# A nanobody against a DUF1413 domain protein, mutant by mutant

The surface that this nanobody covered was a patch of β-strands and adjoining loops, dotted with glutamates and glycines. It belonged to a DUF1413 domain-containing protein from a Hyphomicrobiales bacterium. Every structure and effect here was computed, with a prediction standing in for experiment each time.

Target sequence: MDQNETEKLRKAIAQRPEGQFHLSDLYGEEWDQICIGDKVKLGNAFQKAVASNEFENVEDTGEKHDGGRVYVKGGQD

Starting nanobody: QVQLVESGGGLVQPGGSLRLSCVDSRSIVSRSINNWYRQAPGKERELVAALYIRGVTVYADSVKGRFTISRDNAKNTVYLQMRDLKPEDTAVYYCNLRLPNSDEPGPWGQGTQVTVSS

This is the structural model for those sequences.
Amino acid sequence: MDQNETEKLRKAIAQRPEGQFHLSDLYGEEWDQICIGDKVKLGNAFQKAVASNEFENVEDTGEKHDGGRVYVKGGQD
Amino acid sequence: QVQLVESGGGLVQPGGSLRLSCVDSRSIVSRSINNWYRQAPGKERELVAALYIRGVTVYADSVKGRFTISRDNAKNTVYLQMRDLKPEDTAVYYCNLRLPNSDEPGPWGQGTQVTVSS
């Protein structure tokens, strides 16, 4: 996942309320325009980036619901 | 037999503080999503705070800035520090530890009553 995509996702995360989300929520309607192969690549890249702490206050919950991995955004102290 | 025990509740004046504890005999605090819920009479049980496995926290809007969830893995204990308590915080408080990808919400303890007198 390149730096431009990472920064796009950081902005999308910043606009969300705290709580659970799927990667698809960060893309909105654009998600439906992405082919399945690219969705898989984005999912794997995002999971690795979250594990590497590239997204502040975001955690991979370890759960899958509604066909996707669930992440959580925490609130600011 | 007994897997979760909440304690630390009581009667407190508005503006007061309490610290709730939840002791889990299964030793899964560090590997589970640690939750505090509350239920007032005639209301549905609502999530108050969650502490995720790697440390991210989430709070209900009504308690944000006043409540703090934490844990001590060595003691298999989850805490809820409550400050600036208000009458609307009156409820039975329950902890719940949920393993990822479990179909069950996990066991519920008996709860601990918090009463904030006006």

Numbering runs sequentially along each chain, without an antibody scheme. At the start, the binder's CDR2 lay across the strands, with the backbone of residues 53 to 56 hydrogen bonding to target E59. CDR3 reached the loop around target E63, and framework K64 formed a salt bridge with target E18. Each mutant was built on, and compared with, the best design so far, called the working design.

## 1. I53F and V58I

With the CDR2 mutations I53F and V58I, computed binding went down. Binder F53 kept the backbone hydrogen bond to target E59. Binder I58 still packed on target E18 but traded G19 for V72, while binder R54 gained contact with target A51. These small shifts did not clearly explain the decline.

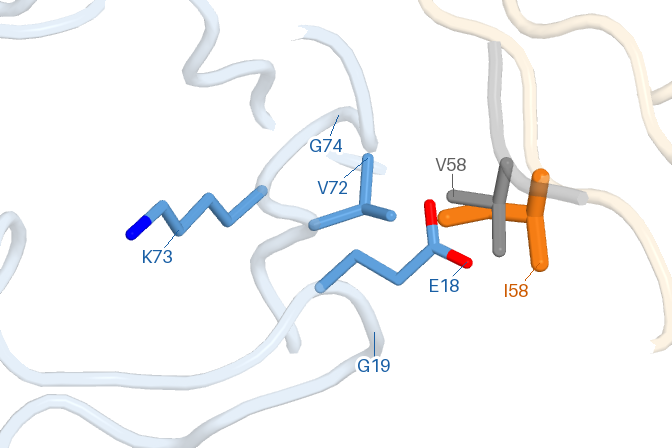
V58I near target E18, G19 and V72, with the old side chain gray, the new one orange and target residues blue. Here and below, any dashes link polar atoms that lie close in one sampled model; only those that persist from model to model count as bonds in the text.

## 2. V56L

V56L, in CDR2, was predicted to destabilize the complex. The leucine kept the valine's contacts with target N57, V58, E59 and V72, and also reached K73 and G74. Touching more of the target did not help, perhaps because the shorter, β-branched valine already fitted well against the strands.

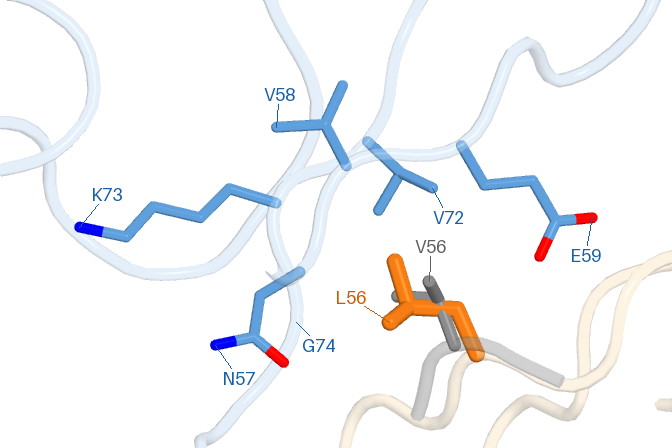
V56L among target N57, V58, E59, V72, K73 and G74.

## 3. R54F and R98Y

The predicted effect of R54F with R98Y was strongly negative, and the binder could no longer be placed reliably. Binder R54 had packed on target E59, and R98, in CDR3, had formed a salt bridge with target E63. Removing two positive charges from beside an acidic surface was a plausible cause.

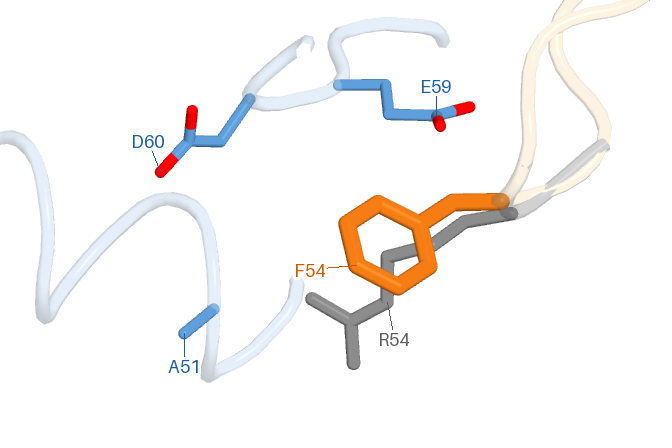
R54F near target A51, E59 and D60, with the mutant laid onto the working design's pose.

## 4. S32A and P100I

The modelled interface deteriorated with S32A in CDR1 and P100I in CDR3. Binder position 32 had no lasting contact in either form. Binder I100 packed on target E63, where the proline had packed on G62, and neighboring N101 lost its hydrogen bond to the backbone of target K64. Proline's rigid ring may have helped shape the loop.

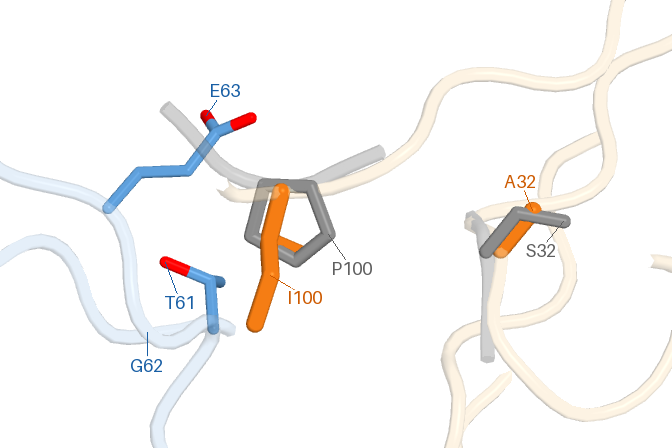
P100I and S32A, shown with target T61, G62 and E63.

## 5. R54K and N101D

R54K with N101D left computed binding essentially unchanged. The lysine reproduced the arginine's contacts with target E59. The aspartate lost the asparagine's hydrogen bonds to the backbone of target G62 and K64, which suggested that those bonds contributed little. The working design stayed as it was.

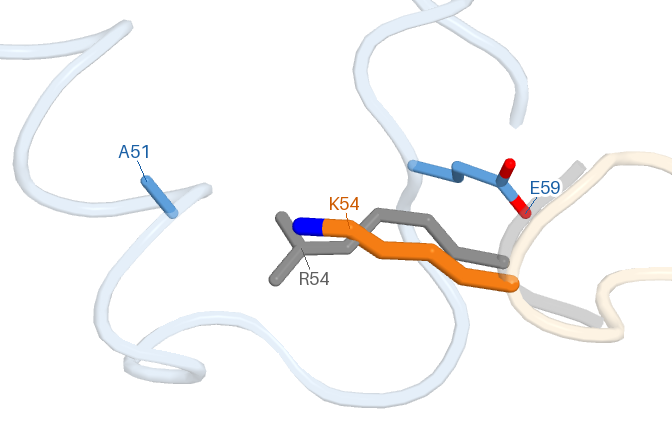
R54K beside target A51 and E59.

## 6. Y52N

Y52N alone, in CDR2, was predicted to destabilize the complex severely, leaving no trustworthy binding arrangement. The tyrosine had hydrogen bonded to target Q20 and packed on T61 and V72. Asparagine can also form hydrogen bonds, but it probably lacked the reach and broad ring to do both jobs.

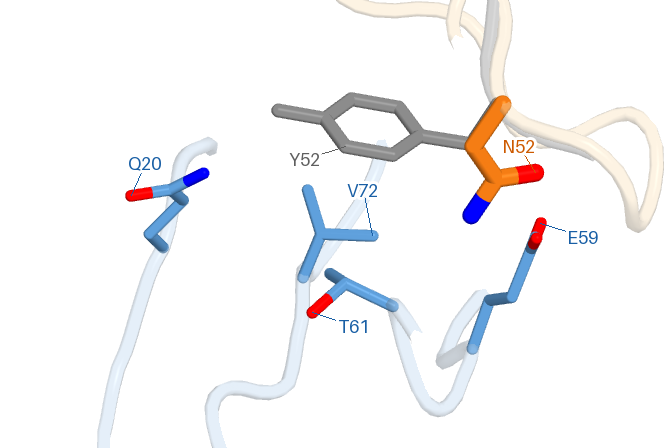
Y52N near target Q20, T61 and V72, with the mutant laid onto the working design's pose.

## 7. G106N

With G106N, in CDR3, computed binding went up, and this mutant became the working design. Neither residue made steady contact with the target, so the contacts offered no explanation. Replacing a flexible glycine might have steadied the loop.

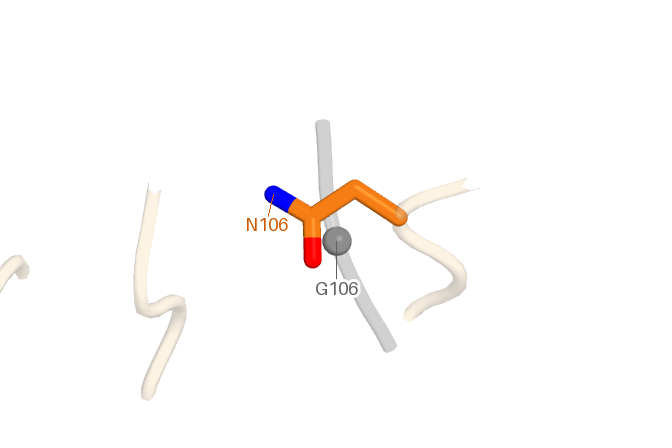
G106N, with no target residue close enough to be drawn.

## 8. I53K and P100V

I53K with P100V had a negative predicted effect. Binder K53 kept the backbone bond to target E59, but its charge found no salt bridge. Binder V100 packed on target E63 as well as G62. Losing the proline may again have mattered, although the lysine could also have been responsible.

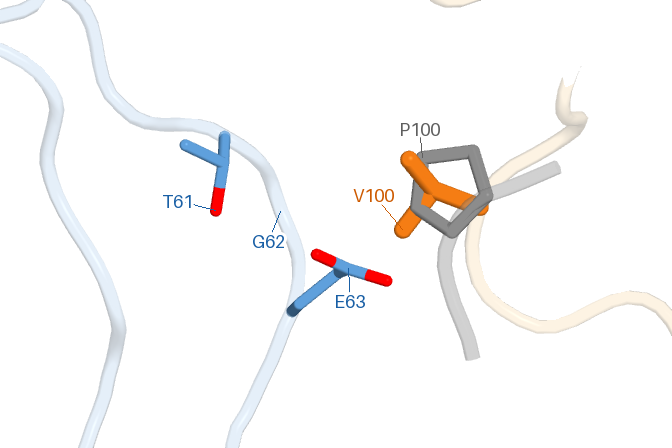
P100V against target T61, G62 and E63.

## 9. R54S and V58F

Combining R54S and V58F made the modelled interface deteriorate sharply, with no dependable placement of the binder. Serine removed the long, positive side chain that had lain on target E59. Phenylalanine put a bulky ring where a small valine had packed on target E18. Either change might have disrupted CDR2.

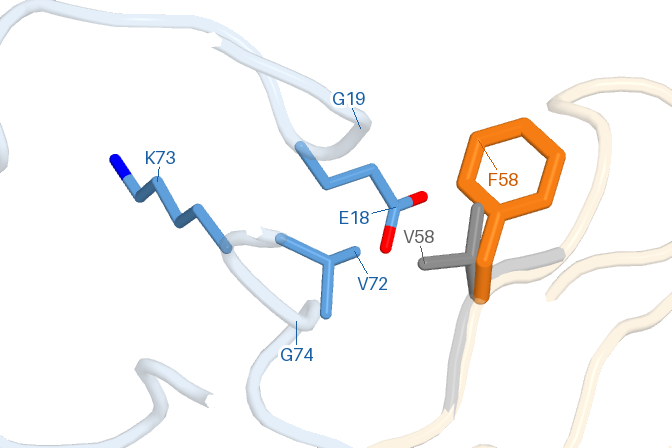
V58F near target E18, G19 and V72, with the mutant laid onto the working design's pose.

## 10. I53H and V56S

Computed binding went far down with I53H and V56S. The histidine added packing on target T61. The serine added a hydrogen bond to target E59 but gave up the valine's packing on N57 and V72, and binder G55 lost its backbone bond to E59. New contacts, including some elsewhere, apparently could not replace that nonpolar fit.

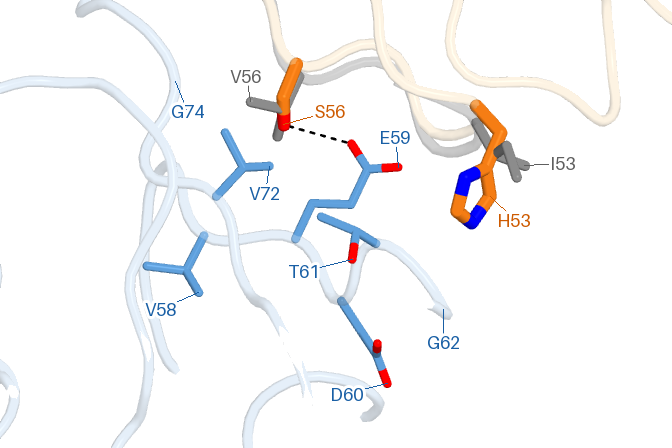
V56S and I53H, shown with target V58, E59, T61 and V72.

## 11. I33M and R98Y

I33M with R98Y was predicted to destabilize the complex greatly, and the binder's position became uncertain. Binder I33, in CDR1, had only grazed target T61 and E63, whereas R98 had packed on E63 and paired with its charge. This second collapse involving R98Y pointed toward the salt bridge, though the mutation was never tried alone.

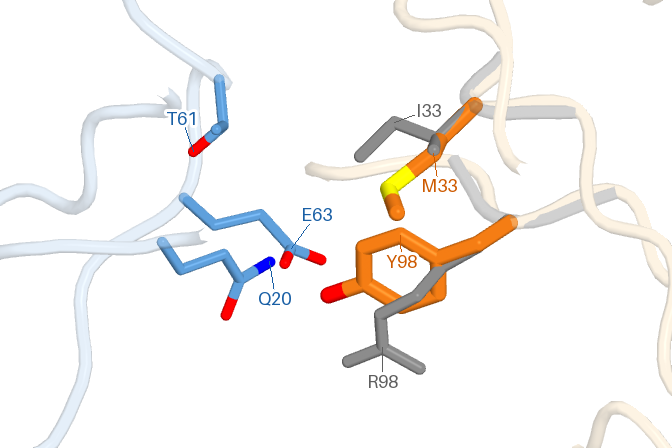
R98Y and I33M near target Q20, T61 and E63, with the mutant laid onto the working design's pose.

## 12. V58I and P100I

For V58I with P100I, the predicted effect was negative. Both isoleucines kept the old contacts and added one, binder I58 reaching target V72 and I100 reaching target E63. Each had already appeared in an unfavorable pair, hinting that extra nonpolar bulk was of little use at these positions.

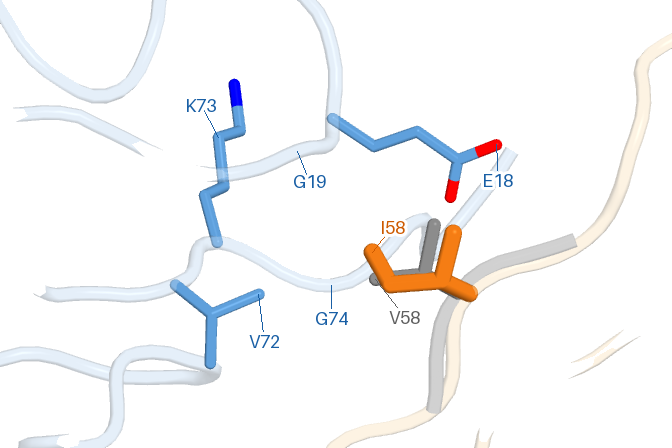
V58I beside target E18, G19 and V72.

## 13. Y59S and R98K

The modelled interface improved with Y59S and R98K, and both were carried forward. Binder Y59, in CDR2, had only brushed target E18, whereas the serine bonded to it through its backbone. Binder K98 kept the salt bridge to target E63 without the arginine's packing. Around target E18, binder V58 lost its packing and binder D61 no longer brought a like charge close. Less repulsion may have helped, but neither mutation could be credited alone.

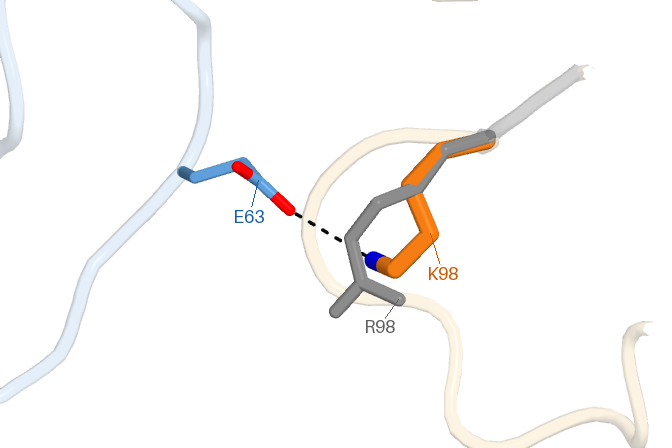
R98K beside target E63.

## 14. T57F and S59R

T57F and S59R, both in CDR2, were predicted to stabilize the complex and entered the working design. The phenylalanine kept the backbone bond to target G75 and added packing on G75 and Q76. The arginine kept the backbone bond to target E18, hydrogen bonded to the backbone of Q76 and formed a salt bridge with D77. Together they seemed to grip the target's acidic C-terminal tail.

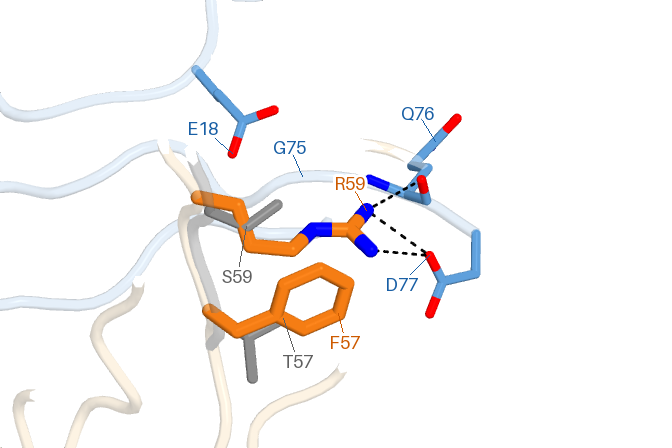
T57F and S59R with target E18, G75, Q76 and D77.

## 15. R54K

R54K, this time alone, had a neutral predicted effect and was not kept. The lysine preserved the packing and backbone bond with target E59 but lost the arginine's hydrogen bond to target N53. Either long, positive side chain appeared to serve.

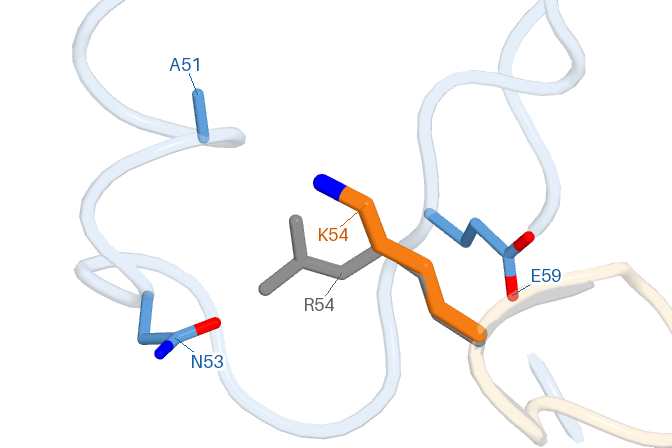
R54K near target A51, N53 and E59.

## 16. Y52D and V58R

With Y52D and V58R, computed binding went down steeply, and no convincing complex emerged. Aspartate removed the ring that had packed on target T61 and V72 and brought negative charge to an acidic surface. Arginine replaced a compact valine that was again packing on target E18. Given Y52N, losing the tyrosine may have been enough.

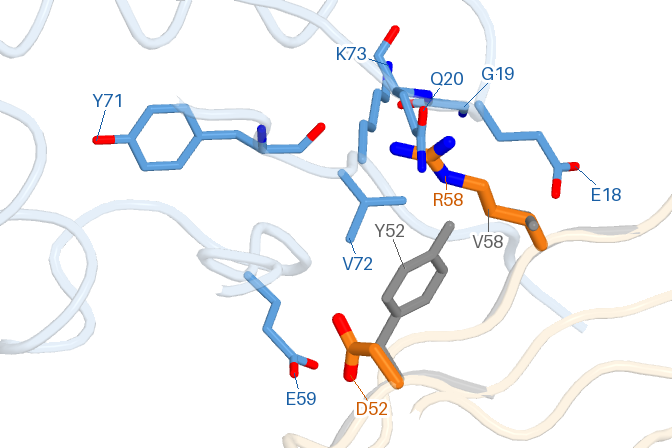
Y52D and V58R near target E18, Q20, E59 and V72, with the mutant laid onto the working design's pose.

## 17. R59L and P100S

The modelled interface deteriorated greatly with R59L and P100S. Binder L59 kept the backbone bond to target E18 but lost the links to Q76 and D77, which a nonpolar side chain cannot make. Binder S100 exchanged packing on target G62 for a hydrogen bond to the backbone of T61. Both losses probably counted.

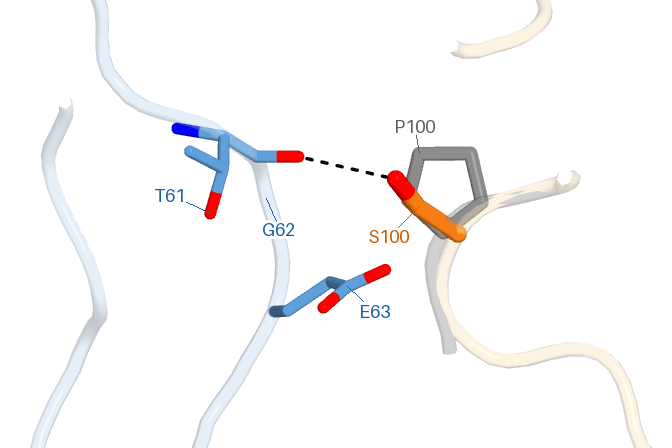
P100S beside target T61, G62 and E63.

## 18. F57P and L99P

F57P with L99P had a strongly negative predicted effect. Binder P57 kept the backbone bond to target G75 but lost the ring's packing on G75 and Q76. In CDR3, P99 just brushed target E63, which the leucine had not steadily touched, while neighboring P100 lost contact with target G62. The new prolines may have distorted both loops.

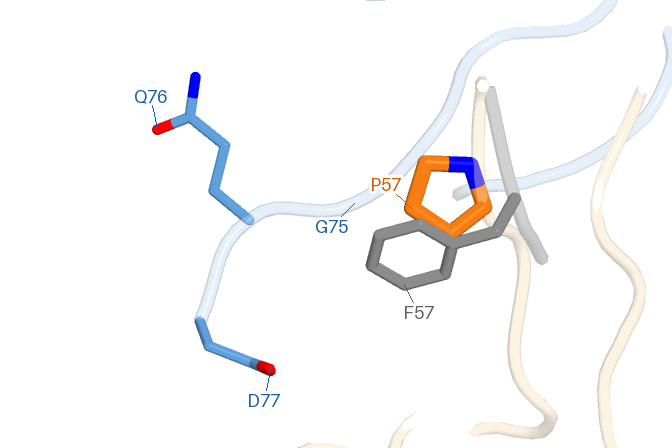
F57P beside target G75, Q76 and D77.

## 19. I33L and F57L

Computed binding went down with I33L and F57L. Binder L33 lost the packing that isoleucine had by then made on target E63. Binder L57 kept the backbone bond to target G75 but no longer packed on the tail, and R59 lost its bond to target Q76. The flat ring may have helped hold the tail within the arginine's reach.

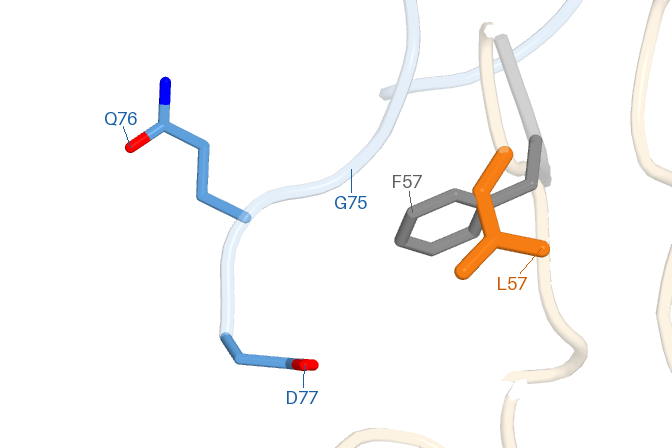
F57L beside target G75, Q76 and D77.

## What the target wanted

The best design overall was mutant 14, carrying T57F, Y59R (by way of serine), R98K and G106N. Its modelled interface was confident, and its predicted binding was far better than the starting design's.

Final nanobody: QVQLVESGGGLVQPGGSLRLSCVDSRSIVSRSINNWYRQAPGKERELVAALYIRGVFVRADSVKGRFTISRDNAKNTVYLQMRDLKPEDTAVYYCNLKLPNSDEPNPWGQGTQVTVSS

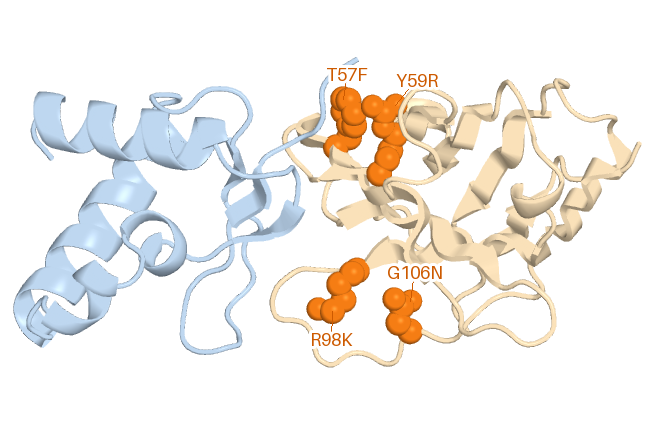
The final complex, with the target pale blue, the binder pale orange and side chains that differ from the start as orange spheres.

The predictions favored an interface carried by CDR2, with its backbone bonded to target E59. Single mutations gave the clearest evidence: tyrosine at binder 52 against target Q20, T61 and V72, a compact valine at 56, either arginine or lysine at 54, and asparagine over glycine at 106, away from the target.

Paired mutations suggested an aromatic ring at binder 57 and arginine at 59 to hold the target's tail, and a positive charge at 98 for target E63. Valine at binder 58 and proline at 100 seemed worth keeping, since every mutant that replaced either fared worse.

The changes to avoid were small polar residues at binder 52 or 56, loss of positive charge at 54, 59 or 98, new prolines at 57 and 99, and bulk that merely added contacts. In these models, the target preferred a close fit on its strands and positive charges that could reach its acidic residues.